The target is a c-type cytochrome from Rhodocyclales: MPLTATKRLRRLLATLALATGPALANEVADPNVVVDTSALAPLTASTPAGNPYRGQARAIEIGRNAFNQACARCHGVDAVNKGQVGPDLLRMDRACSRIADPSIRELCVLDNDDFFLKSVQDGKIRVGVVHMPAWKEVLSPAAIWTIRSFLESRRP

The starting design is a 67-residue minibinder: MSRELFESLSPQNQRAFERLVRYGFIKEDDEEALFILEELEKNADFLLKSPSEIIDDFLEAKEKRRQ

The two are predicted to dock like this:
């Protein structure tokens, strides 16, 4: 009696475990995303603030692949917004382009660089609702900067 | 200038106002800007918006009010 009852309970628990599966994709960053940034200069404590890979063709190429692996399901393939869950990321720097003074325009871009890094690392969670998962355990700062560089290259 | 209105804004909206001044889009005493930012705060997705997105929405809203 105890062995048969134990085996049936284990089968039921196994079925429940399969039914509860992994979390929804938008609630947890995909741990299978891999971004190899070894071709790029490593980040150090002396790396200046802002995107260190801005305008670098290799970083843009890496960033496009990283974006489409990690971001596209919510933000659109190649950041082309077609009404997906996530906002249109190509509008991020639009206000900066309206600034006439080049030194002030650079401050605007640096402000957006900092916000982009922190937002990708920490995600966007409001009142217990995950609107964007945190990526800091999957994407290195270097990988995030390649994605930022890709988005910057996607001018209309 | 209404200090009470500025202080009633979220920290994110206060930061957006400071950026708007720093970037030269508004004066430090721009009361219309404070009212526009207060209206943007009523949007359901406001707390998810970056300061850059808030500034973009602000500039669009200001343009519409001039028409």
């Amino acid at each position: 009696m105890p062995l048969t009852a134990t085996k049936r309970l284990r089968r039921l628990l196994a079925t429940l475990a399969l039914a509860t599966g992994p979390a929804l994709a938008n609630e947890v960053a995909d741990p299978n995303v891999v971004v190899d940034t070894s071709a790029l200069a490593p980040l150090t404590a002396s790396t200046p603030a802002g995107n260190p890979y801005r305008g670098q063709a290799r970083a843009i190429e890496i960033g496009r692949n990283a974006f489409n692996q990690a971001c596209a399901r919510c933000h659109g393939v190649d950041a082309v917004n077609k009404g997906q869950v996530g906002p249109d990321l190509l509008r991020m720097d639009r206000a900066c382009s309206r600034i006439a003074d080049p030194s002030i325009r650079e401050l605007c871009v640096l402000d957006n660089d900092d916000f982009f890094l922190k937002s990708v690392q920490d995600g966007k969670i409001r009142v217990g609702v995950v609107h964007m998962p945190a990526w800091k355990e999957v994407l290195s700062p270097a990988a995030i900067w390649t994605i930022r560089s890709f988005l910057e290259s996607r001018r209309p | 200038m209404s200090r009470e209105l500025f202080e009633s804004l979220s920290p994110q909206n206060q930061r957006a106002f400071e950026r708007l001044v720093r970037y030269g889009f508004i004066k430090e005493d721009d009361e219309e800007a404070l009212f526009i930012l207060e209206e943007l705060e009523k949007n359901a997705d406001f707390l998810l918006k970056s300061p850059s997105e808030i500034i973009d929405d602000f500039l669009e809203a200001k343009e519409k009010r001039r028409q």

The site is largely helical. It offers a hydrophobic patch (Ile99, Ile104, Cys108) beside Asp111, Asn112 and Phe115, and a basic stretch (Arg91, Arg94, Arg98), with loops nearby. The binder meets it with helix 2, helix 4 and adjoining loops.

All structures and effects here are computed, not measured, with each outcome drawn from a comparison of predicted interfaces. Each variant is built on and compared with the current lead, initially the starting design.

## Arg19Ile

Binder Arg19, in helix 2, rests against target Asp111 and hydrogen-bonds to Asn112. Per the model, Arg19Ile probably impairs recognition of the target. Isoleucine makes no lasting contact, likely because it lacks the reach and polar tip of arginine. New contacts from binder residues 50 to 52 do not compensate.

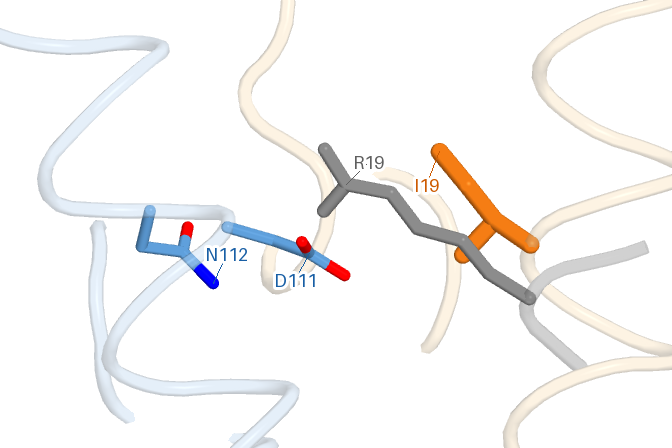
Arg19Ile beside target Asp111 and Asn112, with the old side chain gray, the new one orange and target residues blue. Each close-up shows one of several predicted models, with close polar atoms joined by dashes; the text follows the consensus of the predictions, so the two can differ.

## Tyr23Arg + Glu53Phe

Binder Tyr23, in helix 2, covers target Ile99, Ile104 and Cys108 and hydrogen-bonds to Asp111. Binder Glu53, in helix 4, grazes target Pro87. For Tyr23Arg + Glu53Phe, predicted affinity declines sharply. The binder can no longer be placed reliably. A charge on the hydrophobic patch is a plausible cause, but neither change is isolated.

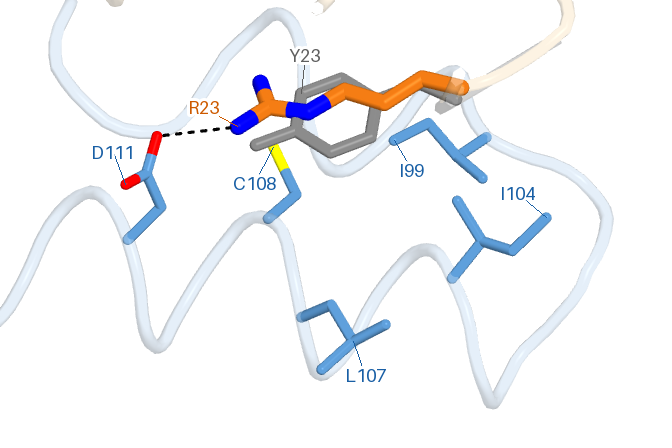
Tyr23Arg with target Ile99, Ile104, Cys108 and Asp111.

## Pro51Trp

Binder Pro51 sits at the start of helix 4, against target Phe115. With Pro51Trp, modelled binding drops. Tryptophan touches more of the target, adding Asp111 and Asn112, so the contacts do not explain the loss. Proline's compact, rigid ring may help set up the helix.

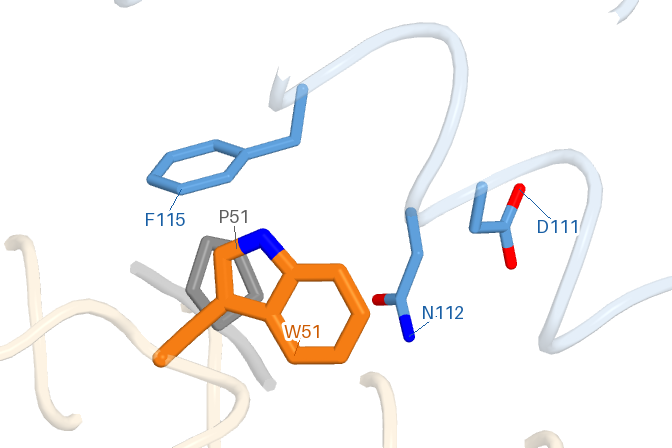
Pro51Trp with target Asp111, Asn112 and Phe115.

## Tyr23Phe

This change keeps the binder's ring over the hydrophobic patch and removes the hydroxyl that bonds to target Asp111. Tyr23Phe is predicted to weaken binding. Phenylalanine still covers the patch and also meets target Leu107 and Asp111, which points to the missing hydrogen bond as the cost.

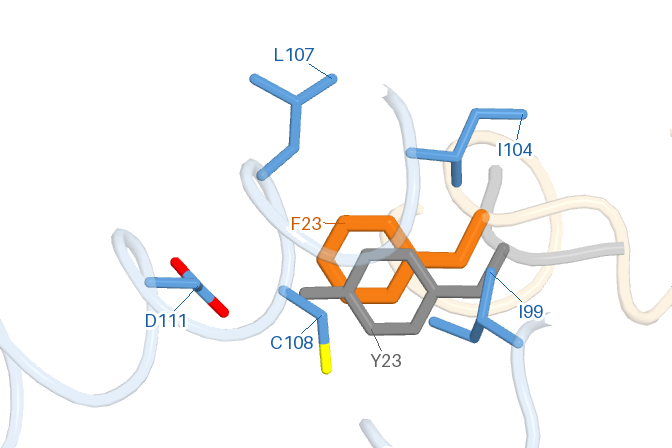
Tyr23Phe with target Ile99, Ile104, Leu107, Cys108 and Asp111.

## Tyr23Ala + Leu59Val

Two binder side chains shrink: Tyr23 on the hydrophobic patch, and Leu59, which leans from helix 4 onto target Arg98. The pair greatly weakens computed affinity. No dependable bound arrangement emerges. Losing both ring and hydroxyl is the likely reason, though the shorter valine may contribute.

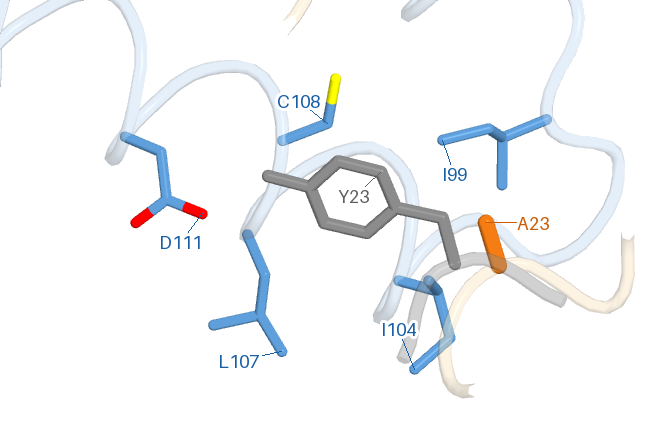
Tyr23Ala with target Ile99, Ile104, Cys108 and Asp111.

## Arg19Met + Ile36Leu

Binder Arg19 engages target Asp111 and Asn112, while Ile36, in binder helix 3, has no stable contact with the target. According to the model, Arg19Met + Ile36Leu probably impairs recognition. Methionine only brushes Asp111 and loses the bond to Asn112, and Leu36 stays off the interface. Length alone seems a poor substitute for arginine, although an effect of Leu36 on the fold cannot be excluded.

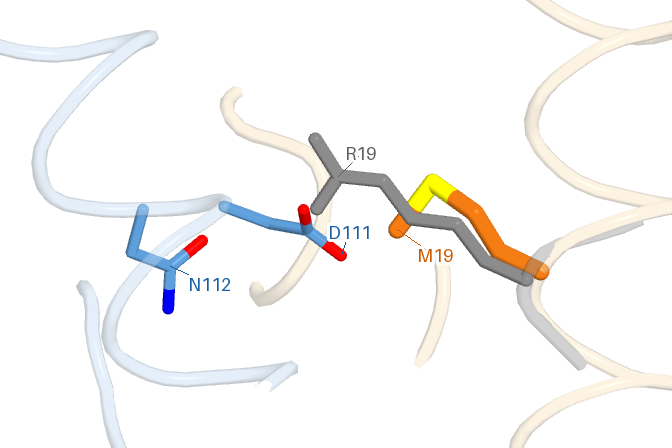
Arg19Met with target Asp111 and Asn112.

## Tyr23Trp + Ser50Ala

Binder Tyr23 spans the target's hydrophobic patch and Asp111, and binder loop residue Ser50 lies against target Phe115. For this variant, predicted affinity falls steeply. The binder's placement is too uncertain to read contacts from. Tryptophan may be too bulky and lacks tyrosine's hydroxyl, but Ser50Ala could share the blame.

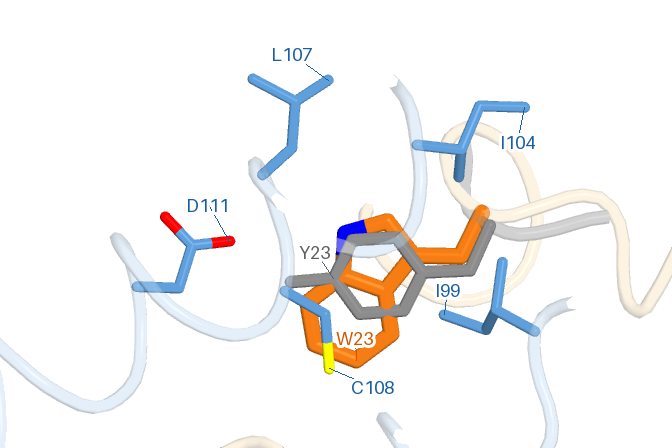
Tyr23Trp with target Ile99, Ile104, Cys108 and Asp111.

## Arg19Glu + Glu53Leu

One change reverses the binder's charge next to target Asp111 and Asn112, and the other replaces a glutamate that skims target Pro87. With both, modelled binding holds steady, and the current lead stays. Glu19 puts a negative charge near Asp111, while Leu53 settles against target Pro87 and Arg91. Better packing at 53 may be offsetting a penalty at 19.

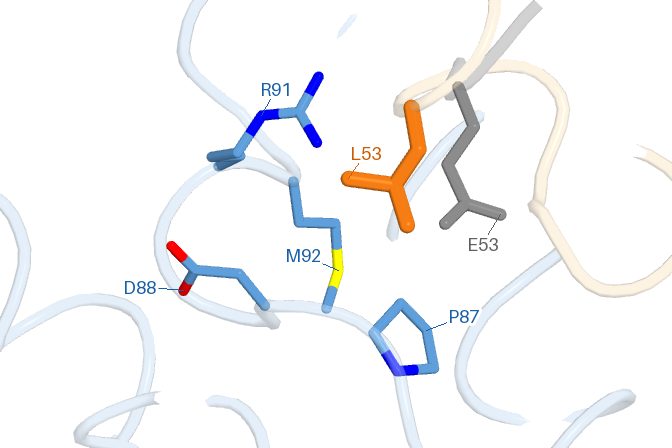
Glu53Leu with target Pro87, Asp88, Arg91 and Met92.

## Pro51Met

A flexible chain replaces the proline that rests on target Phe115. Pro51Met in the binder is expected to weaken binding. Methionine hardly reaches Phe115. Taken with the tryptophan result, this suggests that proline's shape matters more than hydrophobic bulk.

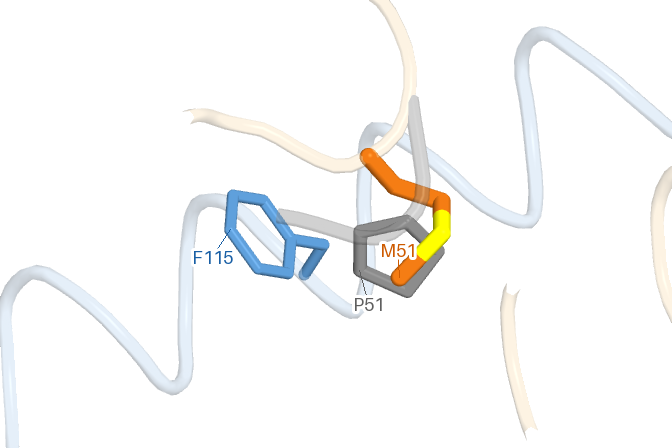
Pro51Met with target Phe115.

## Arg22Asn

Binder Arg22, in helix 2, forms a salt bridge with target Asp111. Arg22Asn lowers predicted affinity. The short, neutral asparagine loses the bridge and only grazes target Ile104. Binder Arg19 also loses its bond to target Asn112, and binder Phe25 its contact with target Arg98, so the charge pair probably helps seat this whole region.

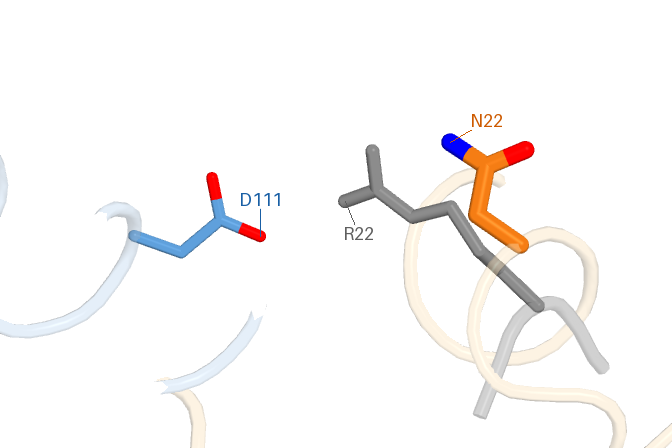
Arg22Asn with target Asp111.

## Arg22Lys + Lys49Tyr

Here the arginine paired with target Asp111 becomes another cation, and binder loop residue Lys49, which has no persistent target contact, becomes aromatic. Per the model, the pair probably enhances recognition, and it becomes the current lead. Lys22 keeps the salt bridge and adds packing against target Leu107, while Tyr49 lightly touches target Arg91 and Phe115. The added packing may explain the gain, but either change could be responsible.

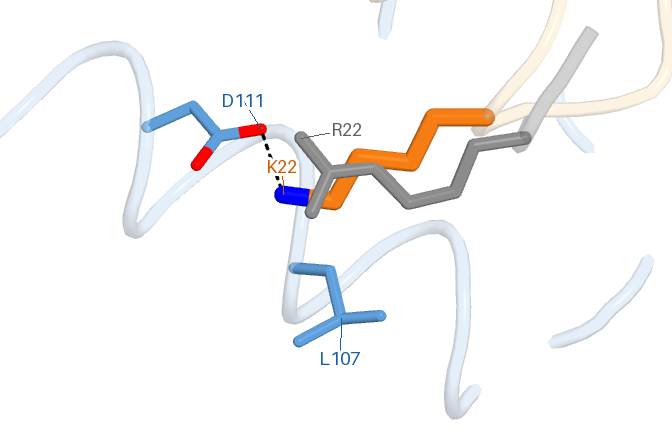
Arg22Lys with target Leu107 and Asp111.

## Glu53Met

In the current lead, binder Glu53 makes only glancing contact with target Pro87, Asp88, Arg91 and Met92. For the Glu53Met variant, predicted affinity improves, and the change is carried forward. Methionine lies against target Pro87, Leu89 and Arg91, and its backbone hydrogen-bonds to Arg91. A flexible nonpolar chain appears to suit this surface, as leucine hinted earlier.

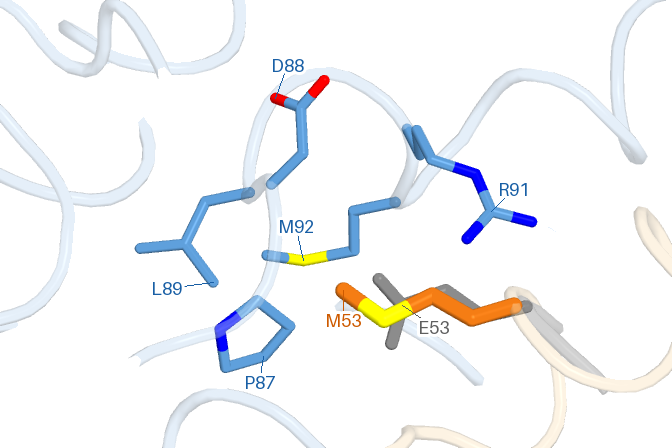
Glu53Met with target Pro87, Asp88, Leu89, Arg91 and Met92.

## Leu48Trp + Met53Gln

Binder loop residue Leu48 touches target His131, and binder Met53 covers target Pro87, Leu89 and Arg91. With Leu48Trp + Met53Gln, binding drops in the model. Tryptophan spreads over target Pro87, Lys124, His131 and Met132, but glutamine only skims Arg91 and Met92. Binder Arg19 loses its hydrogen bonds, and binder Asp45 its salt bridge to target Arg126. Lost packing at 53, a shift forced by tryptophan, or both could be the cause.

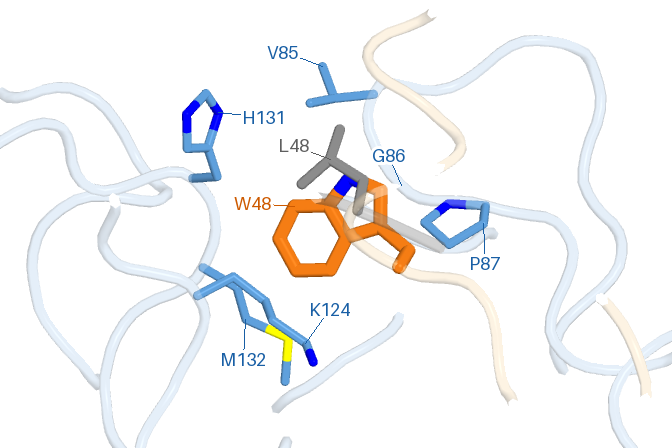
Leu48Trp with target Pro87, Lys124, His131 and Met132.

## Leu48Arg

A long cation replaces the leucine on target His131. Leu48Arg in the binder leaves predicted binding about as it is, and is not kept. Arginine hydrogen-bonds to the backbone of target Val85, while the bridge from binder Asp45 to target Arg126 disappears. The gains and losses may roughly cancel.

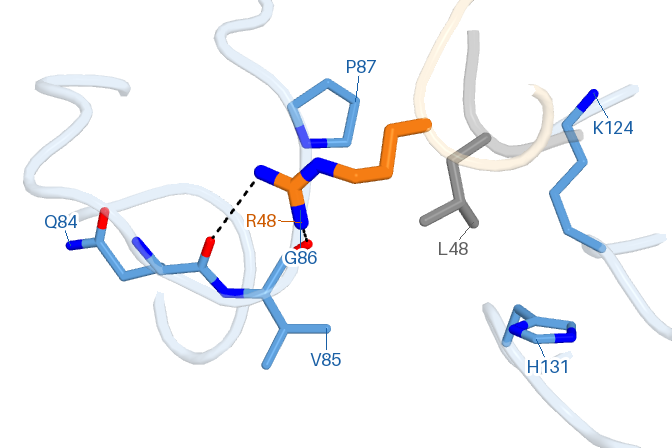
Leu48Arg with target Val85, Pro87, Lys124 and His131.

## Met53Gln + Glu63Trp

Both changes lie in binder helix 4, where Met53 rests on target Pro87, Leu89 and Arg91, and Glu63 just reaches target Arg98. Together they weaken computed affinity. Glutamine keeps only Arg91, and tryptophan finds no lasting partner. Both variants carrying Met53Gln fare worse, which implicates the lost nonpolar packing without isolating it.

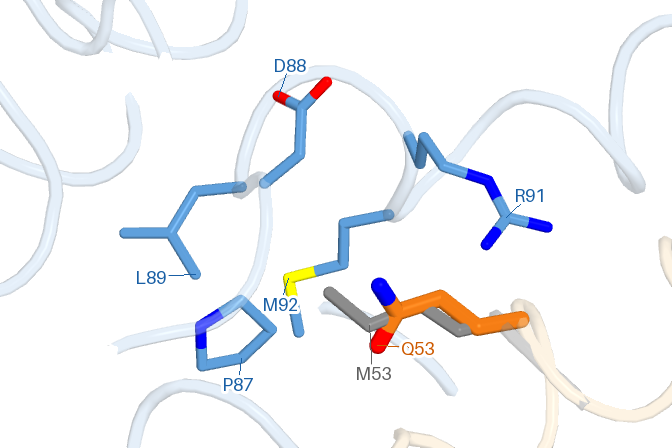
Met53Gln with target Pro87, Leu89, Arg91 and Met92.

## Ser52Thr + Asp56Glu

In binder helix 4, Ser52 hydrogen-bonds to target Asn112 and the Met92 backbone, and Asp56 forms salt bridges with target Arg91 and Arg94. Per the model, Ser52Thr + Asp56Glu probably enhances recognition by a wide margin, and it becomes the current lead. Those bonds all persist, threonine adds packing against Asn112, and binder Leu48 gains target Pro87. The extra methyl may fill a gap, and glutamate may reach the arginines more comfortably, but their shares are unknown and the modest contact changes only partly explain so large a gain.

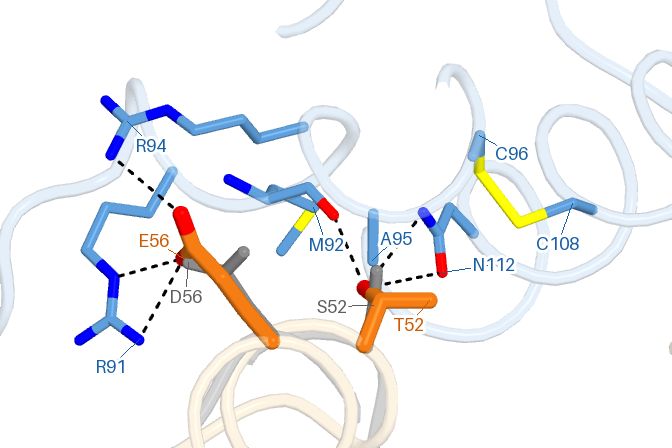
Ser52Thr + Asp56Glu with target Arg91, Met92, Arg94 and Asn112.

## The resulting design

The best design carries Arg22Lys + Lys49Tyr + Ser52Thr + Glu53Met + Asp56Glu and is predicted to bind far better than the start, with a confidently modelled interface.

Its sequence is: MSRELFESLSPQNQRAFERLVKYGFIKEDDEEALFILEELEKNADFLLYSPTMIIEDFLEAKEKRRQ

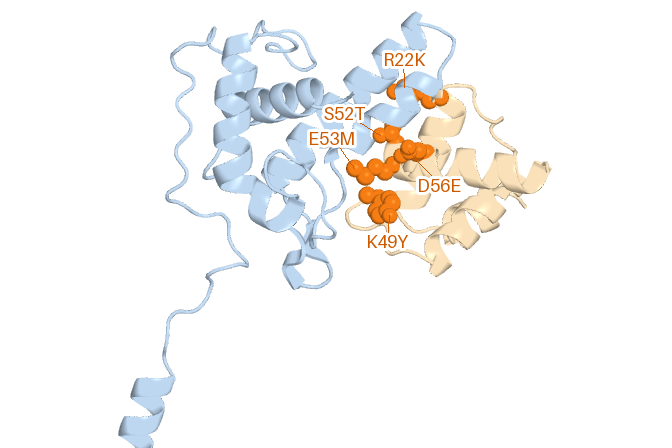
The whole final complex, with the target pale blue, the binder pale orange and side chains that differ from the start as orange spheres.

## What this target wants

On binder helix 2, the predictions favor tyrosine at 23, with its ring on the hydrophobic patch and its hydroxyl on target Asp111. They also favor cations around that aspartate: arginine at 19, and lysine or arginine at 22.

On binder helix 4, they favor proline at 51 against target Phe115, a small hydroxyl side chain at 52 linking target Met92 and Asn112, methionine at 53 over target Pro87 and Leu89, and an acid at 56 facing target Arg91 and Arg94. Thr52 and Glu56 are supported as a pair. Binder position 48 appears more tolerant, accepting leucine or arginine.

The predictions argue against replacing binder Tyr23 or Pro51, removing the positive charge at 19 or 22, and probably against a polar side chain at 53. Bulk alone is not rewarded: every variant that introduces tryptophan is predicted to bind worse, even where it touches more of the target.